# Designing a nanobody against a Spo0A homolog

The target is the stage 0 sporulation protein A homolog from Desulfosporosinus, possibly just one domain of it: MPSELILVVDDNAGIRGLLKEVLESKGYKVEIAQNGKEAIEKFHKCVPSVVLLDSRMPGMNGVKVAEILKAVSPELPIIMISSYSEQRDIKIAQEKGFVSYSLTKPFDINEINKLLHTFLFHEVD

The starting nanobody, numbered sequentially along its chain: QVQLVESGGGLVQPGGSLRLSCAASGSGFLILLMGWYRQAPGEQRESVASMPGLRKLKYADSVKGRFTISRDNAKNTVALQMNSLKPEDTAVYYCHAIIFRDDDVEDYWGQGTQVTVSS

Structure prediction before any mutation:
């Protein structure tokens, strides 16, 4: 039975570890990346079904990563995770089609689960 | 500087086969996508097959089961095996690549190779 691959991109090891553990417990396959360059390399090796992407990272920022990934895979859902102060820039990225949805830190795990179901499939229980 | 060079086009009868090949020249880049588009006279260029990343395959519905795309990353080449060709496959076929270099991406296109399927 196939499981969906989620790429989690965040420079914070605690956030990467939490998301990996929670999403794997829900049956997803999870790849992690700690920066933009690693995210592009992981995408190159195995194209994910959804990306959870930190907006601020050293070097290549999340909006630039989203732009690059959408250029290759326009239908790829990208959920940006950001601070409140970054919402203007994320709105602009959404209008350009680079970002599918944005969440503000601190985030709710239940909200992430709902978003993943929305983007991957909708199932009636 | 990146250049894409196609080969393998030609004239073939309906039901026949052709294999297109494309090589990307140059260095200092990562190829995030290689693929093939085609354009018949008076029509818009359309995607035929592509490989985003190393293993994902995408095909236009009209060619599924008949065309097979493959990629050799060591040689920066992509090939399109076209079987069971139909007159409606007649078009100029273009190699396409999306290249990652200097923290940005850019599209590259080949010159095109003519494929003609005619009885």
């Amino acid at each position: 039975m196939p499981s969906e691959l989620i790429l989690v991109v965040d420079d914070n090891a605690g956030i990467r570890g939490l998301l990996k553990e929670v999403l794997e417990s829900k049956g997803y396959k999870v790849e992690i990346a700690q920066n933009g360059k690693e995210a592009i390399e992981k995408f190159h090796k195995c194209v994910p079904s959804v990306v959870l992407l930190d907006s601020r990272m050293p070097g290549m920022n999340g909006v630039k990563v989203a732009e690059i990934l959408k250029a290759v895979s326009p239908e790829l859902p990208i959920i940006m995770i950001s601070s409140y102060s970054e919402q203007r820039d994320i709105k602009i990225a959404q209008e350009k089609g680079f970002v599918s949805y944005s969440l503000t830190k601190p985030f709710d795990i239940n909200e992430i689960n709902k978003l993943l179901h929305t983007f991957l499939f909708h199932e009636v229980d | 500087q990146v250049q894409l060079v196609e080969s393998g086009g030609g004239l073939v009868q309906p039901g026949g086969s052709l294999r297109l090949s494309c090589a990307a020249s140059g260095s200092g880049f990562l190829i995030l996508l290689m693929g093939w588009y085609r354009q018949a006279p008076g029509e818009q260029r359309e995607s035929v097959a592509s490989m985003p990343g190393l293993r994902k395959l995408k095909y236009a519905d009209s060619v599924k089961g008949r065309f097979t795309i493959s990629r050799d990353n060591a040689k920066n080449t992509v090939a399109l095996q076209m079987n069971s060709l139909k007159p409606e496959d007649t078009a100029v076929y273009y190699c396409h690549a999306i290249i990652f270099r200097d923290d940005d991406v850019e599209d590259y296109w080949g010159q095109g190779t003519q494929v003609t399927v005619s009885s």

All structures here are computed, and every gain, loss or tie in binding is a prediction rather than a measurement.

## Round 1: R55Y

Problem: What does R55Y, in the nanobody's CDR2, do to the starting design?

Solution: Predicted affinity increases, making this the best design so far. Both arginine and tyrosine only graze target K45, so the contacts don't explain the gain. Removing a positive charge near that lysine may help.

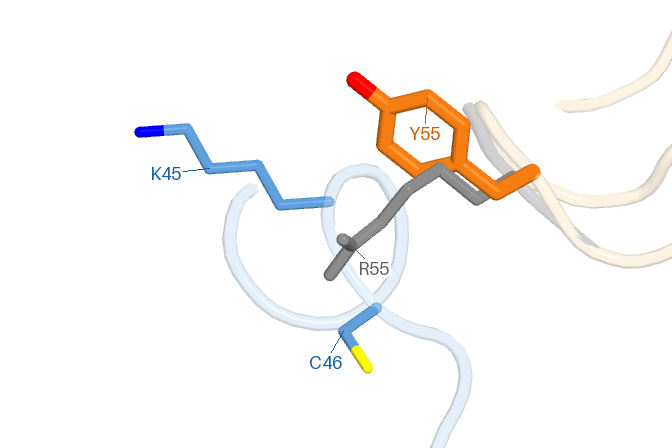
R55Y beside target K45 and C46, with the old side chain in gray, the new one in orange and target residues in blue. Each close-up shows one of several predicted models, with close polar atoms joined by dashes; only those that persist from model to model count as bonds in the text.

## Round 2: F100Y

Problem: How does the nanobody respond to F100Y in CDR3?

Solution: Predicted affinity holds about steady, and F100 stays. Phenylalanine rests against target I40, M60 and I68, while tyrosine keeps the isoleucines but loses M60. Either aromatic ring seems to suit this hydrophobic patch.

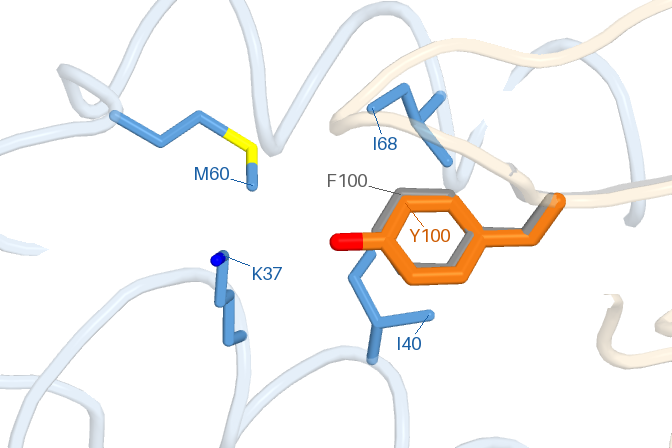
F100Y with target K37, I40, M60 and I68.

## Round 3: P52I

Problem: What happens when CDR2 takes the substitution P52I?

Solution: Predicted affinity increases, and I52 joins Y55 in the best design so far. Proline only brushes target V47 and V72, whereas isoleucine settles against F43 and V47, plausibly burying more nonpolar surface. Elsewhere, binder L30 picks up target E41, and binder D103 loses a salt bridge to target K37.

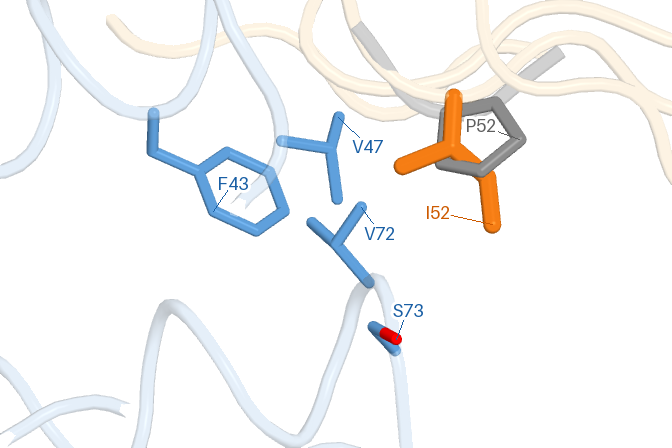
P52I with target F43, V47, V72 and S73.

## Round 4: I31A

Problem: How does I31A, in CDR1, compare with the best design so far?

Solution: It decreases predicted affinity, so I31 stays. Both residues hydrogen-bond to target H44 through their backbone, leaving the loss unexplained by contacts. Alanine may give the loop less support.

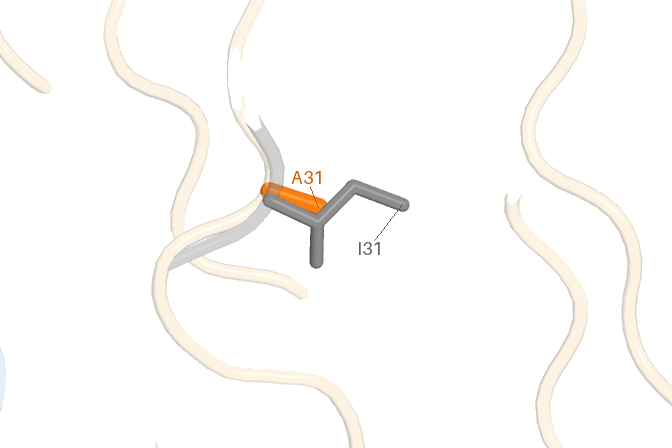
I31A, with no target residue close enough to draw.

## Round 5: I31P

Problem: And what about I31P at the same position?

Solution: Predicted affinity is essentially unchanged, and the substitution is set aside. The backbone hydrogen bond to target H44 survives again. Perhaps proline's ring and isoleucine's branched side chain each steady the loop in a way alanine cannot.

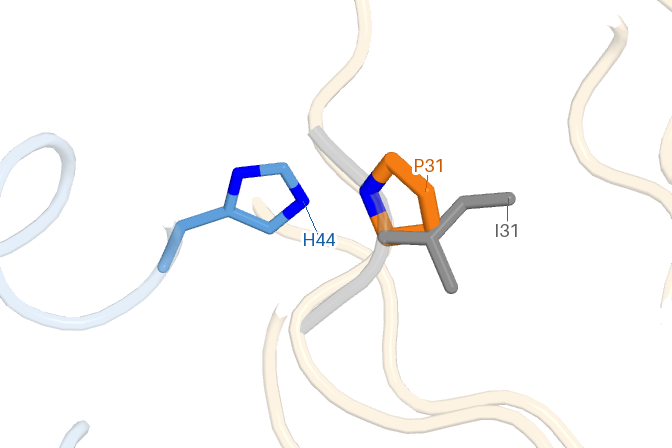
I31P with target H44.

## Round 6: L33M, G53A, F100L and V105I

Problem: What comes of combining L33M in CDR1, G53A in CDR2, and F100L and V105I in CDR3?

Solution: Predicted affinity decreases sharply, and none is kept. Beforehand, binder L33 touches target V72, G53 skims H44 and V47, F100 covers I40, M60 and I68, and V105 meets I68. The variant cannot be placed reliably on the target, so its contacts are unknown and this round singles out no culprit.

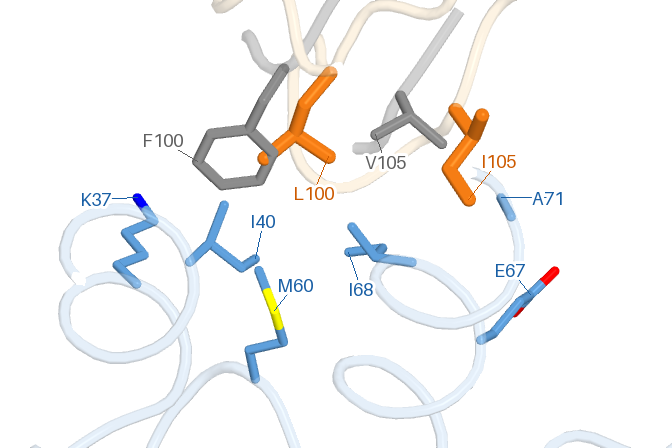
F100L and V105I with target K37, I40, M60, E67, I68 and A71.

## Round 7: D107N

Problem: Does D107N, which removes a negative charge from CDR3, make a difference?

Solution: Predicted affinity stays about level, so D107 remains. Neither aspartate nor asparagine makes a lasting contact with the target, which may be why the charge matters little.

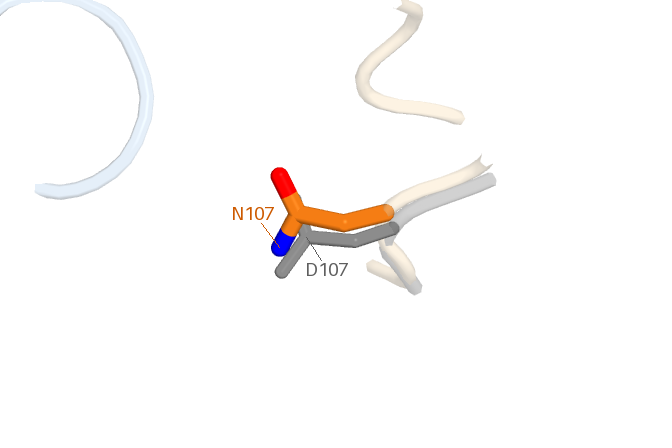
D107N, with no target residue near enough to show.

## Round 8: L32M, I52R, I98W and F100W

Problem: How does the design fare with L32M in CDR1, I52R in CDR2, and I98W and F100W in CDR3?

Solution: The set brings a large decrease in predicted affinity and is discarded. The original residues all make nonpolar contacts: binder L32 with target I40, H44 and V72, I52 with F43 and V47, I98 with V72, and F100 with I40, M60 and I68. No dependable binding mode emerges afterward. Arginine's charge or the tryptophans' bulk could be responsible, but their effects cannot be separated.

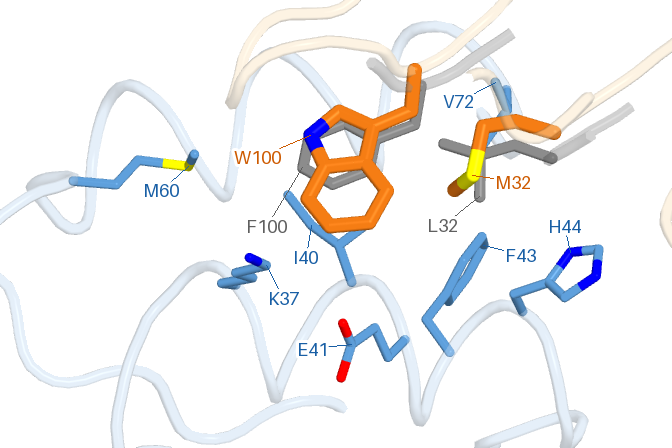
L32M and F100W with target K37, I40, E41, F43, H44, M60 and V72.

## Round 9: I31P, Y55H, F100Y and D107N

Problem: What if I31P, F100Y and D107N return together, along with Y55H in CDR2?

Solution: Predicted affinity increases, and all four enter the best design so far. Binder P31 keeps the backbone bond to target H44, H55 grazes K45 as tyrosine did, Y100 holds I40 and I68 but gives up M60, and N107 still has no stable partner.

These contacts offer no clear reason for the gain. Three of the substitutions were roughly neutral alone, but Y55H has no solo test, so the credit could belong to it or to the combination.

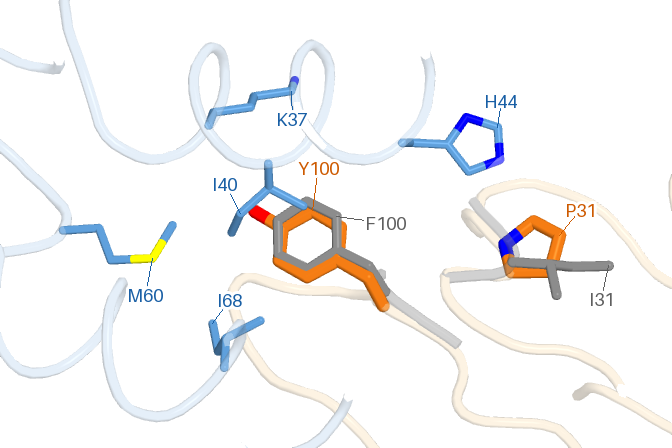
F100Y and I31P with target K37, I40, H44, M60 and I68.

## Round 10: L54Y, Y100S, D103S and D104I

Problem: What is the effect of L54Y in CDR2 plus Y100S, D103S and D104I in CDR3?

Solution: Predicted affinity decreases steeply, and the round 9 design stands. In that design, binder L54 lies against target H44 and K45 and shares a backbone-to-backbone hydrogen bond with H44. Y100 covers target I40 and I68, D103 touches M60, and D104 forms a salt bridge with K64. The variant's position is too uncertain to read contacts from, though losing both an aromatic ring and a charge pair could be costly.

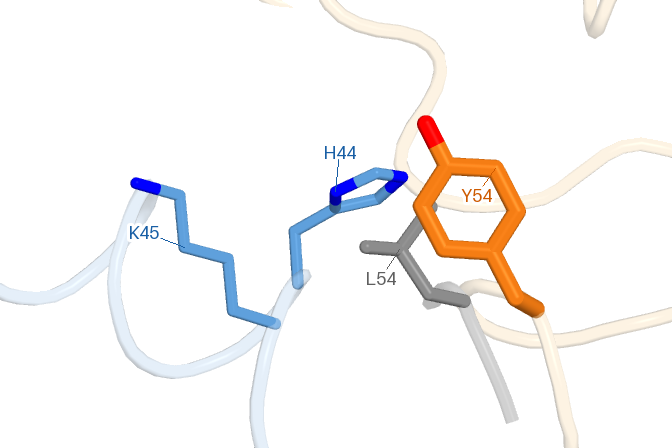
L54Y with target H44 and K45.

## Round 11: Y100D

Problem: What does Y100D do on its own?

Solution: A large decrease in predicted affinity follows, so Y100 stays. Tyrosine lies on target I40 and I68, but with aspartate the model finds no convincing complex. A short, charged side chain is probably a poor match for a hydrophobic patch that accepts phenylalanine and tyrosine.

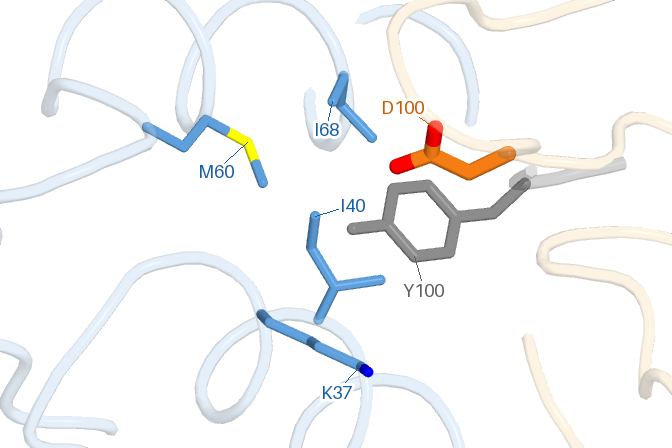
Y100D, laid onto the earlier design's pose, with target K37, I40, M60 and I68.

## Round 12: L30W, L32G, Y100T and D104V

Problem: Where do L30W and L32G in CDR1, with Y100T and D104V in CDR3, leave the design?

Solution: Predicted affinity decreases heavily, and all four are dropped. Before the change, binder L30 contacts target E41 and H44, L32 contacts I40, H44 and V72, Y100 covers I40 and I68, and D104 pairs with K64. Afterward there is no trustworthy arrangement to inspect. Glycine and threonine offer less nonpolar surface and valine cannot form a salt bridge, so several causes are plausible.

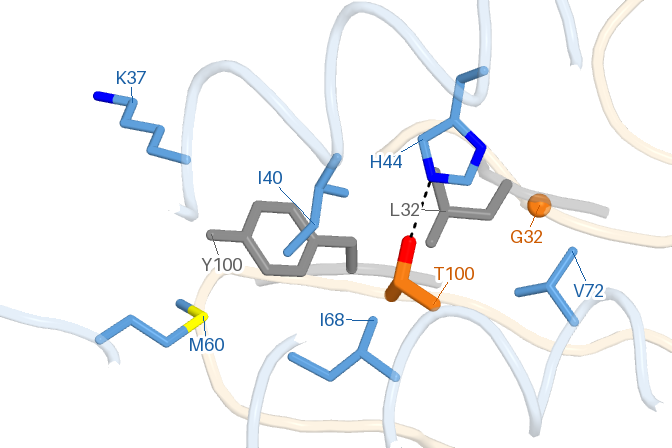
Y100T and L32G with target K37, I40, H44, M60, I68 and V72.

## Round 13: G53A

Problem: What does G53A, a single added methyl group in CDR2, do by itself?

Solution: It greatly decreases predicted affinity, and glycine stays. G53 only skims target H44 and V47. Alanine presses against target F43 and H44, while neighboring binder L54 loses its contact with target K45. The loop may need glycine's small size or backbone freedom to sit properly. This substitution could also be enough to account for round 6.

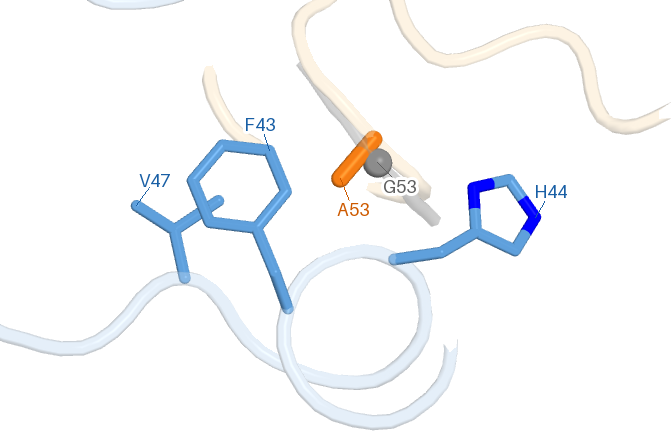
G53A with target F43, H44 and V47.

## Round 14: L32F

Problem: How does L32F, in CDR1, change the prediction?

Solution: Predicted affinity decreases by a wide margin, so L32 remains. Phenylalanine keeps leucine's contacts with target I40, H44 and V72 and adds F43, I68 and L69, while binder I52 gains target V72. The extra contacts don't explain the loss, though the ring may crowd a space that leucine already fits. Touching more of the target need not mean a better fit.

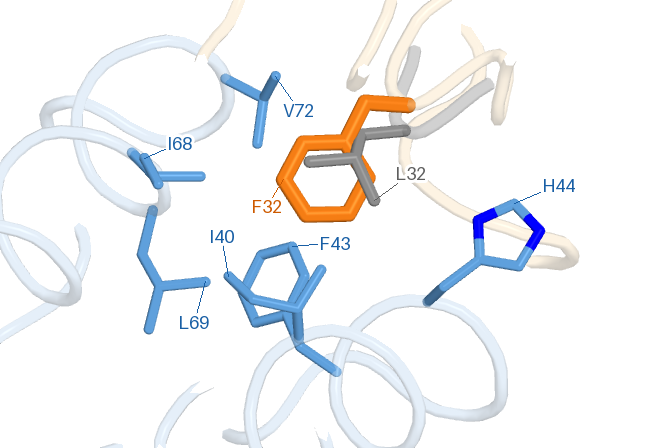
L32F with target I40, F43, H44, I68, L69 and V72.

## Round 15: L32A, K56H, K58Y and V105D

Problem: What results from L32A in CDR1, K56H and K58Y in CDR2, and V105D in CDR3?

Solution: The decrease in predicted affinity is large, and nothing carries forward. Originally, binder L32 sits against target I40, H44 and V72, K56 leans on V47, K58 forms a salt bridge with E75, and V105 touches I68. The variant has no reliable placement. A smaller side chain at 32, a lost charge pair and a new charge beside target I68 might each contribute.

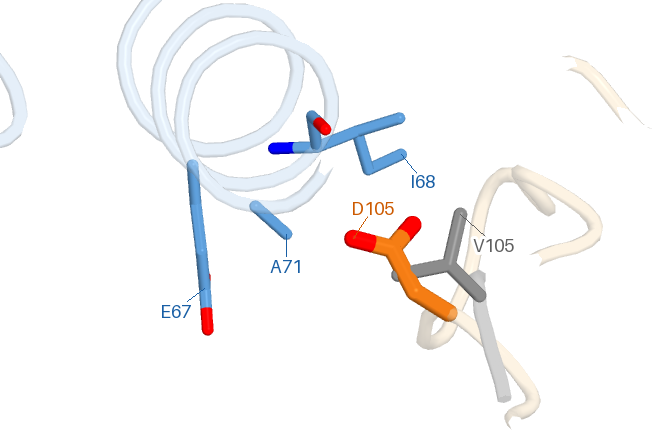
V105D, laid onto the earlier design's pose, with target E67, I68 and A71.

## Round 16: K56L, Y100F, V105A and E106S

Problem: How does the nanobody do with K56L in CDR2 and Y100F, V105A and E106S in CDR3?

Solution: Predicted affinity decreases, and the best design so far is retained. Binder L56 still meets target V47, A105 still meets I68, and F100 regains M60 alongside I40 and I68. Position 106 has no steady contact either way. Binder L30 also gains target I40, and I52 gains V72. These contacts don't account for the decrease, and no single substitution can be blamed.

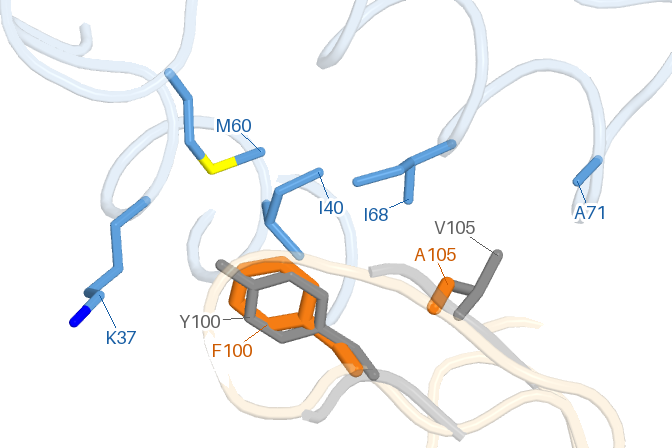
Y100F and V105A with target K37, I40, M60, I68 and A71.

## What this target wants

The best design overall comes from round 9: QVQLVESGGGLVQPGGSLRLSCAASGSGFLPLLMGWYRQAPGEQRESVASMIGLHKLKYADSVKGRFTISRDNAKNTVALQMNSLKPEDTAVYYCHAIIYRDDDVENYWGQGTQVTVSS

It differs from the start by I31P, P52I, R55H, F100Y and D107N. Its predicted affinity is far higher, and its interface is modelled with confidence.

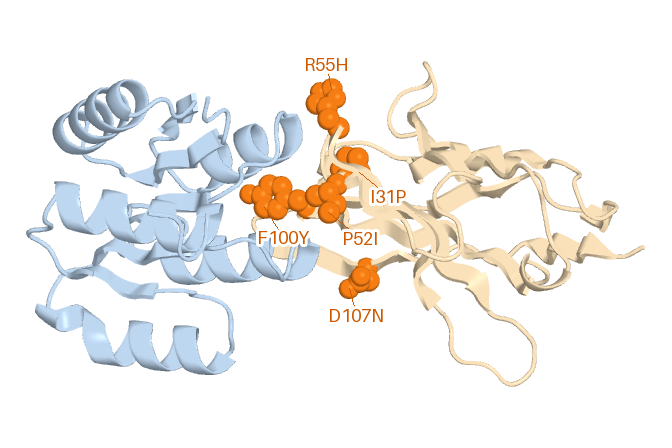
The final complex, with the target in pale blue, the binder in pale orange and side chains that differ from the start as orange spheres.

The predictions favor a well-fitted hydrophobic center. That means leucine at binder position 32 against target I40, H44 and V72, isoleucine at 52 against F43 and V47, and phenylalanine or tyrosine at 100 over I40 and I68. Binder L33 and I98 add cover on target V72, and V105 on I68.

Around that center, binder P31 and L54 hydrogen-bond to target H44 through their backbones, and salt bridges join binder K58 to target E75 and binder D104 to target K64. Binder L30, K56 and D103 touch target E41 and H44, V47, and M60, respectively. The salt bridges are never tested separately, so their individual worth is uncertain.

Elsewhere in the binder, the predictions favor glycine at 53, isoleucine or proline at 31, and tyrosine over arginine at 55, with histidine supported only in combination. Position 107 accepts aspartate or asparagine. They argue against alanine at 31 and, much more strongly, against phenylalanine at 32, alanine at 53 and aspartate at 100.